The target is the DUF6673 domain-containing protein from Eubacteriales, or possibly one domain of it.

Target sequence: MSLFKFGNLEAEIDFTDVLFLENLEDAKQAMKEEAARVPKTGKTADIIRAQCQCYFNFFDRVIGEGAHEEMFQGKISLNACLDAADELLKFENDEATKLNGRYSEYTIQQHGNRQQRRNYNKQHGKKQNKGNVTYYRNGNR

Starting minibinder: SEELRRQAVNLYREAMSLVLHLSGKDPRAGIEVKRELRASIDDPEGLRRLLERLDELRDRFEREGDPEAVRLIDELAEAIEERIERLEREQ

Co-folded model of the target and the binder:
Amino acid sequence: MSLFKFGNLEAEIDFTDVLFLENLEDAKQAMKEEAARVPKTGKTADIIRAQCQCYFNFFDRVIGEGAHEEMFQGKISLNACLDAADELLKFENDEATKLNGRYSEYTIQQHGNRQQRRNYNKQHGKKQNKGNVTYYRNGNR
Amino acid sequence: SEELRRQAVNLYREAMSLVLHLSGKDPRAGIEVKRELRASIDDPEGLRRLLERLDELRDRFEREGDPEAVRLIDELAEAIEERIERLEREQ
């Protein structure tokens, strides 16, 4: 389990959690469908706002209600949304790489570490929203 | 210009569709395409290099039998070609 950070958001995510993975795939599908309905014409600001809303919904579905507010702090910026999505995809890829490397070491060394399955949010206390991801506000608030 | 900004915004949505599709297959490829698009959005030569990468990915996914990936790559490539034409026309 590793800590995803963006803006004021910090969320512990376990990319081996089946419920999380199923929810992630549902969120990706929902985002795909919502993005398909964003018009290509009209005022650019309206198009940007609509695209950003797709990202806001995506992060709230993946991390939990209110996540996009902590991530973006009220800003409606396509660049910020693109950056946040890049960070989550990088985070997902890095976790997959760690898992793959662990299996490679296990095969070579013929033993493994069995302790990595604990998912408790001991750093920040109990779960703060529904879903399989707990997040915290960063800073004085 | 407004038209160039709108075109860029629409390109990012098309790239997002490809990234989402590839996330379950080869997430690095999707991430790299998006990064190259953002870095090159106003650079015709950079966009031409991205088209070469997309052609390689297209060939790969055609061989792997993923017609949706091929379709998404073709749509993005066509939109990138339109971007290059507009950039070179508007200088």
């Amino acid at each position: 389990m590793s800590l995803f950070k963006f803006g004021n958001l910090e969320a512990e995510i376990d990319f081996t959690d089946v419920l999380f993975l199923e929810n992630l795939e549902d969120a990706k599908q929902a985002m795909k469908e919502e993005a398909a309905r964003v018009p290509k014409t009209g005022k650019t600001a309206d198009i940007i706002r609509a695209q950003c809303q797709c990202y806001f919904n995506f992060f709230d579905r993946v991390i939990g209600e209110g996540a996009h507010e902590e991530m973006f702090q009220g800003k409606i910026s396509l660049n910020a949304c693109l950056d946040a999505a890049d960070e989550l995809l990088k985070f997902e890829n890095d976790e997959a790489t760690k898992l793959n490397g662990r299996y490679s070491e296990y095969t070579i060394q013929q033993h493994g570490n069995r302790q990595q399955r604990r998912n408790y949010n001991k750093q920040h206390g109990k779960k703060q929203n529904k879903g399989n991801v707990t997040y915290y506000r960063n800073g004085n608030r | 210009s407004e038209e160039l900004r709108r075109q860029a915004v629409n390109l990012y949505r098309e790239a997002m569709s490809l990234v989402l599709h590839l996330s379950g297959k080869d997430p690095r490829a999707g991430i790299e395409v998006k990064r190259e698009l953002r870095a090159s959005i106003d650079d015709p030569e950079g966009l031409r290099r991205l088209l070469e990468r997309l052609d390689e990915l297209r060939d790969r996914f055609e061989r792997e039998g993923d017609p949706e990936a091929v379709r998404l790559i073709d749509e993005l490539a066509e939109a990138i070609e339109e971007r290059i034409e507009r950039l070179e026309r508007e200088q």

Every structure and binding outcome here is predicted by computation, not measured.

True or false: Tyr12Met+Arg28Ser+Lys34His would outperform the starting design, the first baseline. False, it is predicted to bind far worse. In the binder's second helix, Lys34 makes a salt bridge to target Asp86 and a hydrogen bond to the Leu82 backbone; histidine replaces these with a hydrogen bond to Asp86. Met12 still meets target Leu82, and position 28 remains peripheral. No single edit can be blamed.

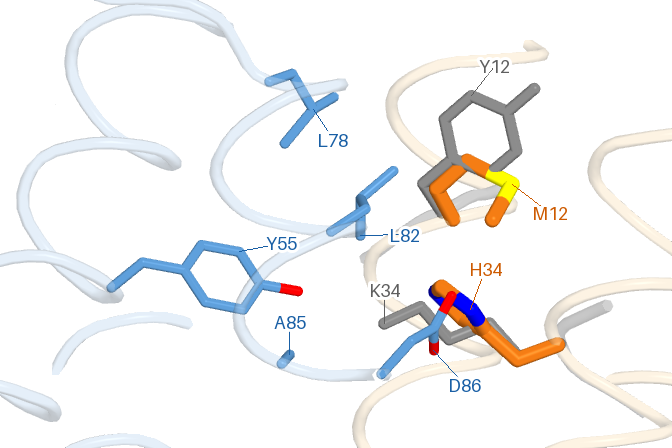
Lys34His and Tyr12Met near target Leu82 and Asp86, with old side chains gray, new ones orange and target residues blue. Only one of the repeated predictions is pictured each time, with dashes for its possible hydrogen bonds; the text counts only contacts that most of the models share.

Is Val9Tyr+Arg28Asn+Arg38Leu something I'd regret ordering? Probably; predicted binding gets much worse, and the complex cannot be modelled reliably. In the baseline, first-helix Val9 nestles among target Ile47, Ile48 and Leu78, where tyrosine may be too large. Leucine also cannot reproduce Arg38's salt bridges to target Asp83 and Asp86.

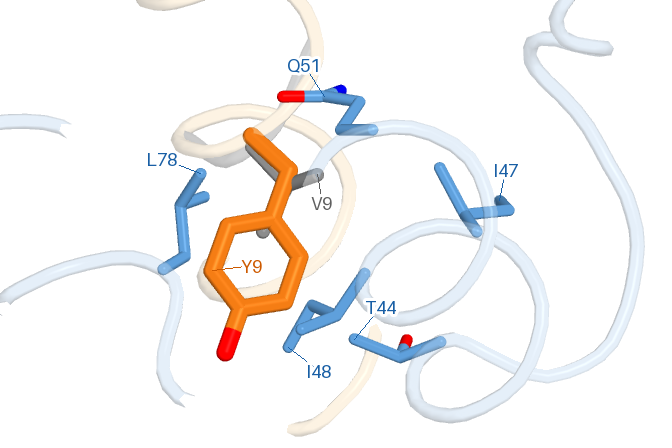
Val9Tyr, laid onto the earlier pose, beside target Ile47, Ile48 and Leu78.

If I introduce Ser17Gln, does binding go down? No, it is predicted to go up. Ser17, in the first helix, has no lasting contact, whereas glutamine brushes target Lys32, Ala35 and Ala36. Its extra reach probably helps cover that helical surface. This variant becomes the baseline.

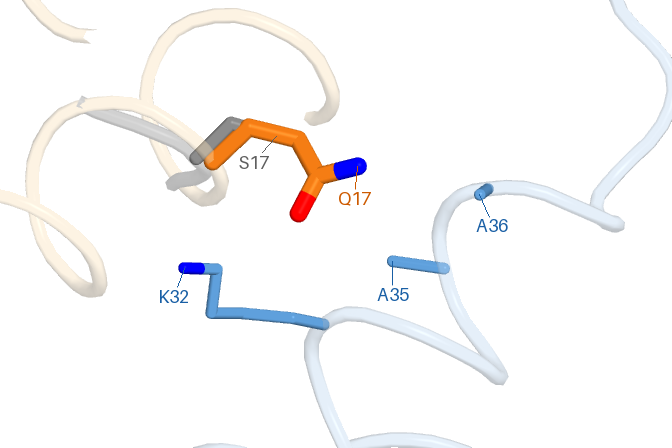
Ser17Gln beside target Lys32, Ala35 and Ala36.

Would Val9Phe be preferred over the baseline? No, the baseline is predicted to bind far better, and the variant's placement is uncertain. Both aromatic replacements have now fared badly, this one alone, suggesting that the hydrophobic patch around target Ile47, Ile48 and Leu78 has room for valine but not a ring.

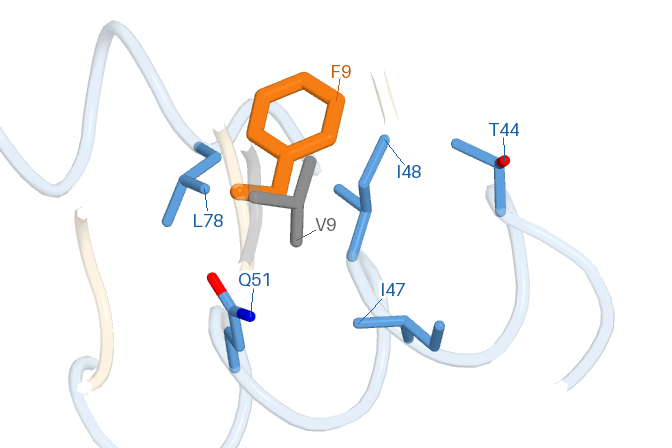
Val9Phe among target Ile47, Ile48, Gln51 and Leu78.

Will Tyr12Lys+Arg13Lys+Arg38Met let the binder engage the target more strongly? No, far less strongly in the prediction, which yields no trustworthy arrangement. Lys12 puts a charge where tyrosine covers target Leu78 and Leu82, and Met38 cannot pair with the target's aspartates. Either could be costly, though neither is separated from Arg13Lys.

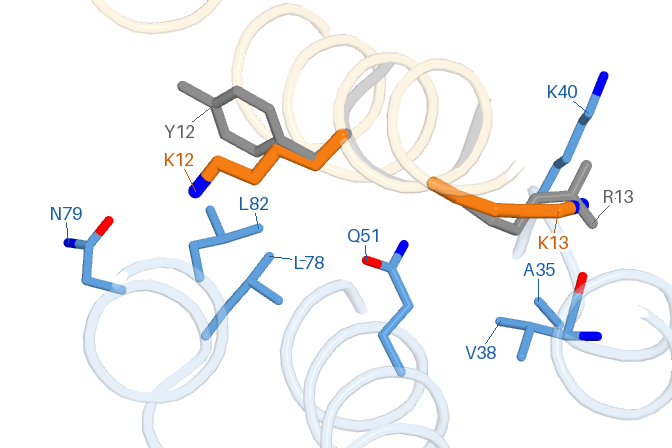
Arg13Lys and Tyr12Lys, laid onto the earlier pose, near target Ala35, Gln51, Leu78 and Leu82.

True or false: Arg13Ala would outperform the baseline. False, the two are predicted to tie. Binder Arg13 hydrogen-bonds to the backbone of target Ala35 and touches Val38 and Gln51, but it also lies near the positive Lys40. Alanine merely grazes Gln51. Relief from repulsion may offset the lost contacts.

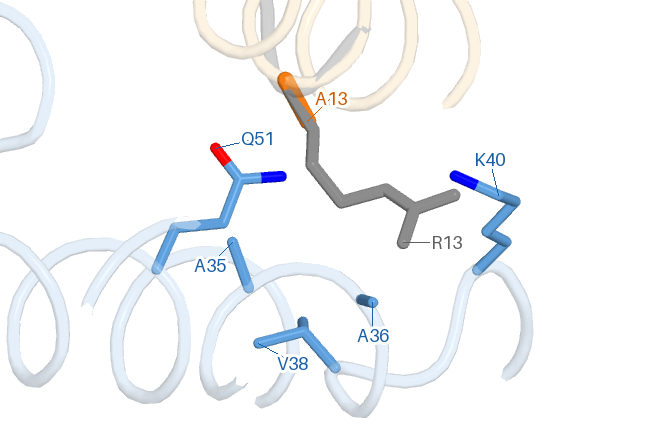
Arg13Ala near target Ala35, Val38, Lys40 and Gln51.

Would I regret ordering Asn10Glu? Probably; predicted binding gets worse. Glutamate still lies against the target's loop residue Lys40, but loses asparagine's hydrogen bond to its backbone and forms no salt bridge. The bridge from binder Glu14 to Lys40 also disappears. A second acid may sit poorly here, despite the nearby positive charge.

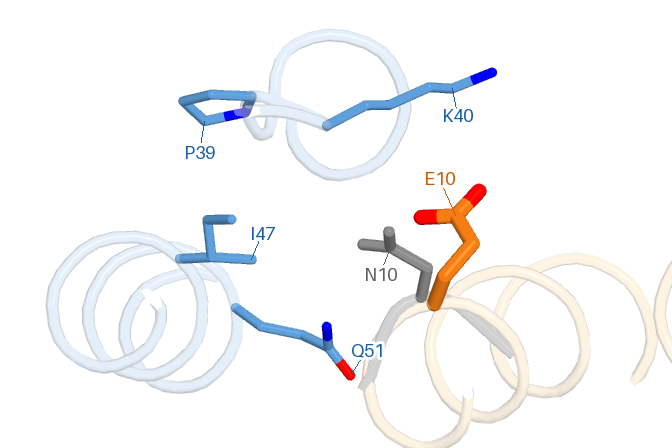
Asn10Glu beside target Pro39 and Lys40.

If I introduce Glu2Asp+Met16Phe+Arg28Pro, does binding drop? No, it is expected to hold steady. Asp2 keeps the hydrogen bond to target Thr44, while Pro28 swaps a hydrogen bond to Asn93 for simple contact. Phe16 retains target Met31 and Tyr55, trading Ala35 for Ala85 and Leu89. These exchanges bring no evident gain, so the baseline stays.

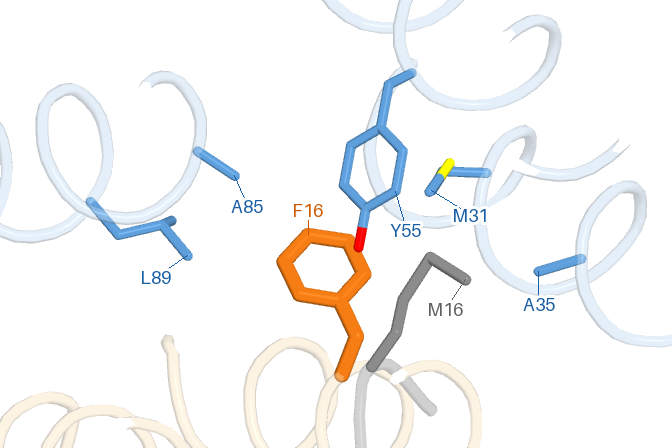
Met16Phe among target Met31, Tyr55, Ala85 and Leu89.

Would Met16Phe+Arg28Glu+Lys34Phe be preferred for engaging the target? No, the baseline is predicted to bind much better. Glu28 preserves the hydrogen bond to target Asn93, but Phe34 touches only Leu82. Binder Lys34 and Arg38 both lose their bridges to target Asp86, although Arg35 gains one. The two new rings face neighboring parts of the same target helix and may hinder each other.

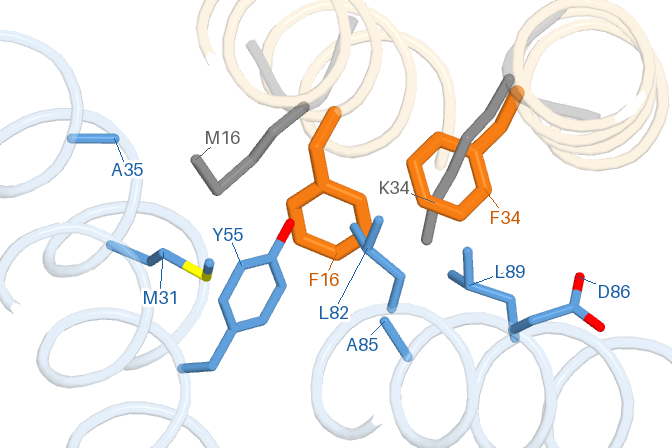
Met16Phe and Lys34Phe near target Met31, Tyr55, Leu82 and Ala85.

Will Arg13Gly+Ala15Leu+Lys34Phe let the binder hold on more strongly? Yes, more strongly according to the prediction. With Met16 retained, Phe34 spreads across target Leu82, Asp86 and Leu89, and binder Arg35 takes over the bridge to Asp86. Gly13 removes the positive charge near target Lys40, while Leu15 makes no regular target contact. Broader hydrophobic coverage is a plausible explanation, but the credit is shared, and all three edits enter the baseline.

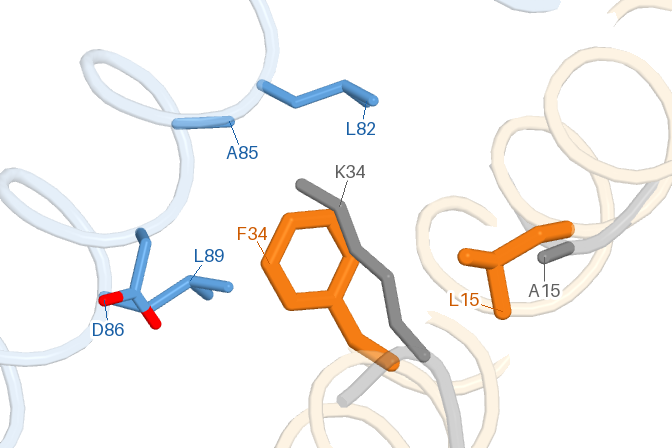
Lys34Phe and Ala15Leu, with target Leu82, Ala85, Asp86 and Leu89.

True or false: Asn10Ile+Leu20Ala+Gly30Ala would outperform the baseline. True, it is predicted to bind better. Ile10 rests against target Lys40 without the old hydrogen bond, so that bond appears dispensable. Ala20 only skims target Lys28, Met31 and Lys32, which leucine contacted fully, and Ala30 just reaches Leu89. Binder Met16 gains target Gln51 and Cys54. A smaller residue 20 may let the helix settle closer, and alanine generally favors helices more than glycine does. All three edits are carried forward.

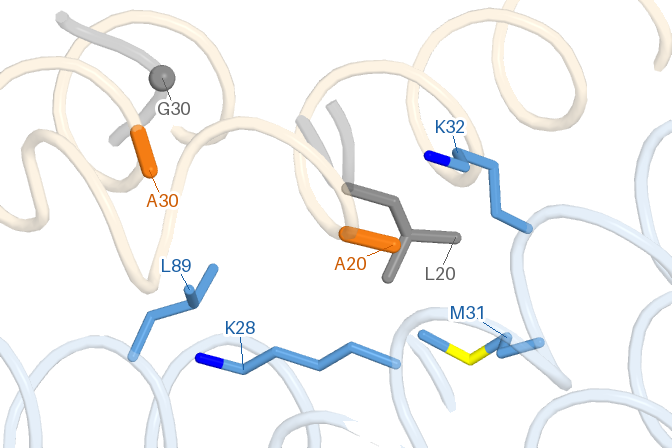
Leu20Ala and Gly30Ala near target Lys28, Met31, Lys32 and Leu89.

Is Tyr12Trp+Glu14Leu+Ile31Met an order I'd regret? Not really; predicted binding is about unchanged. Trp12 covers the same target leucines as tyrosine, and Met31 keeps isoleucine's contacts with target Leu89, Lys90 and Asn93. Leu14 gives up the salt bridge to target Lys40, suggesting that it is not essential. The baseline stands.

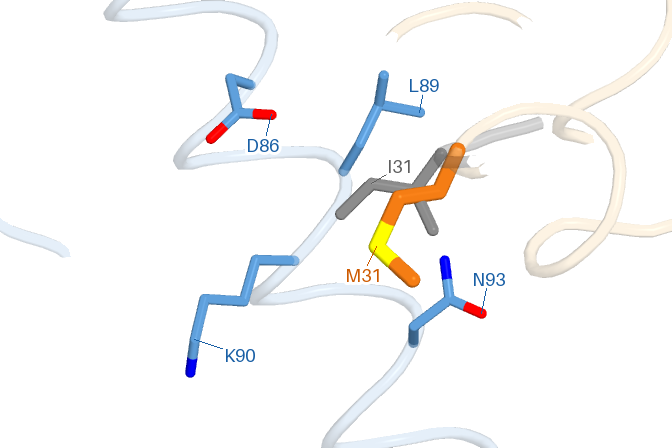
Ile31Met beside target Leu89, Lys90 and Asn93.

So if I introduce Glu14Arg+Met16Phe+Arg35Glu, does binding go down? Yes, it is predicted to drop sharply. Arg14 cannot bridge to target Lys40, and Glu35 faces the like-charged Asp86, although it pairs with Lys90. Phe16 picks up target Ala85 but loses Ala35, Gln51 and Cys54, and again shares the interface with Phe34. The charge reversals, the neighboring rings or both could be responsible.

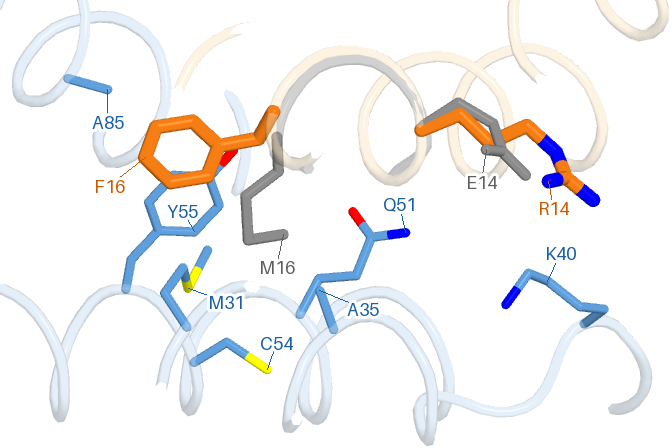
Met16Phe and Glu14Arg near target Met31, Lys40, Gln51 and Tyr55.

Would Glu2Leu+Glu14Trp+Phe34Tyr be preferred over the baseline? No; neither is predicted to bind better, so the baseline stays. Leu2 loses the hydrogen bond to target Thr44, and Trp14 leans on Lys40 in place of a salt bridge. Tyr34 keeps the ring's contacts and adds a hydrogen bond to the target's Leu82 backbone. The changes may be minor or may cancel.

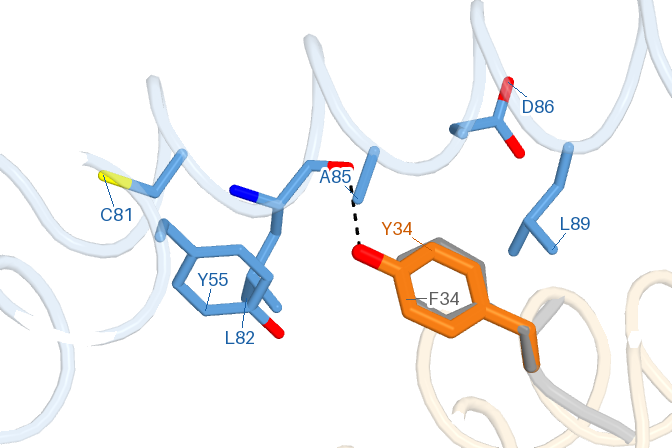
Phe34Tyr beside target Leu82, Ala85, Asp86 and Leu89.

Will Ile10Ala+Pro27Glu+Phe34Val make the binder engage more strongly? No, less strongly in the model. Ala10 no longer reaches target Lys40, and Val34 keeps only a faint touch on Leu89. Glu27 loses proline's contact with target Ala96 and brings a negative charge near Glu92. Lost coverage and repulsion probably both count against it.

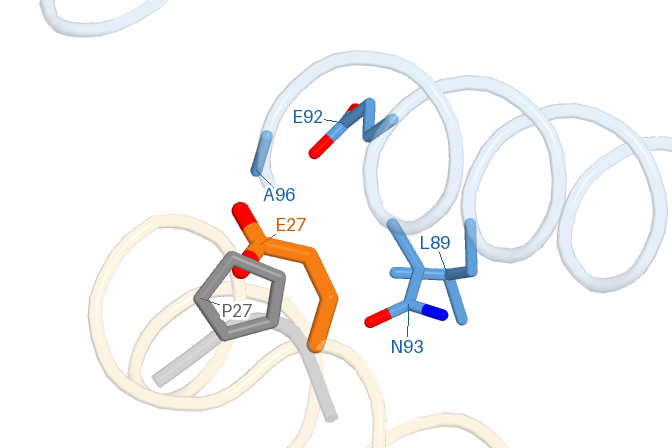
Pro27Glu near target Glu92, Asn93 and Ala96.

True or false: Gln17Arg would outperform the baseline. False, the prediction is a tie. Arginine covers target Ala35 and Ala36 as glutamine does, while adding a positive charge near Lys40. Reach seems to matter more than charge here, and Gln17 stays.

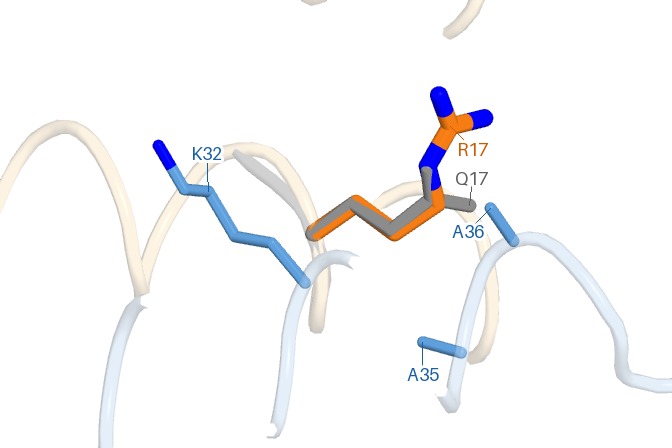
Gln17Arg, with the old binder laid onto the new pose, beside target Lys32, Ala35 and Ala36.

Which design comes out best overall? The one carrying Asn10Ile+Arg13Gly+Ala15Leu+Ser17Gln+Leu20Ala+Gly30Ala+Lys34Phe, which has a confidently modelled interface and is predicted to bind far better than the start.

Final sequence: SEELRRQAVILYGELMQLVAHLSGKDPRAAIEVFRELRASIDDPEGLRRLLERLDELRDRFEREGDPEAVRLIDELAEAIEERIERLEREQ

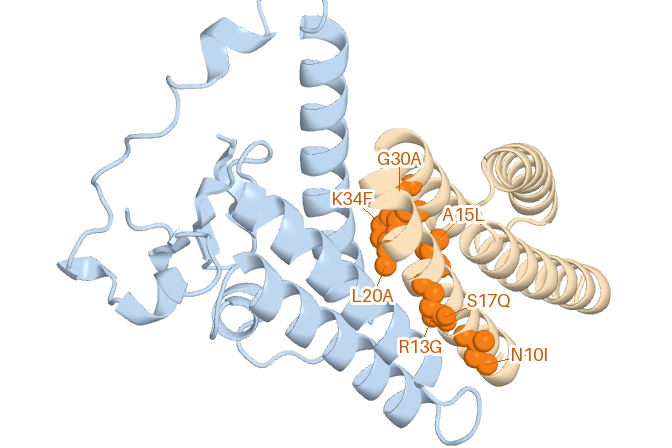
The whole final complex, with the target pale blue, the binder pale orange and side chains that differ from the start as orange spheres.

So what does this target want from a binder? Along the binder's first helix, the predictions favor compact Val9 against target Ile47, Ile48 and Leu78, an aromatic residue 12 over Leu78 and Leu82, and flexible Met16 against Met31 and Tyr55. A long polar residue 17 helps by reaching target Ala35 and Ala36. Ile10 and small residues at 13 and 20 belong to favored combinations, while positions 2 and 14 appear more forgiving.

Along the second helix, the predictions favor a nonpolar residue 31 by target Leu89 and an aromatic residue 34 spanning Leu82 to Leu89, with Arg35 and Arg38 facing the target's Asp86 and Asp83. They argue most directly against a ring at binder position 9 or glutamate at 10. On evidence from combined edits only, they also discourage lysine at 12, phenylalanines at both 16 and 34, uncharged replacements for Arg38, and acids at 27 or 35, where the target is already negative.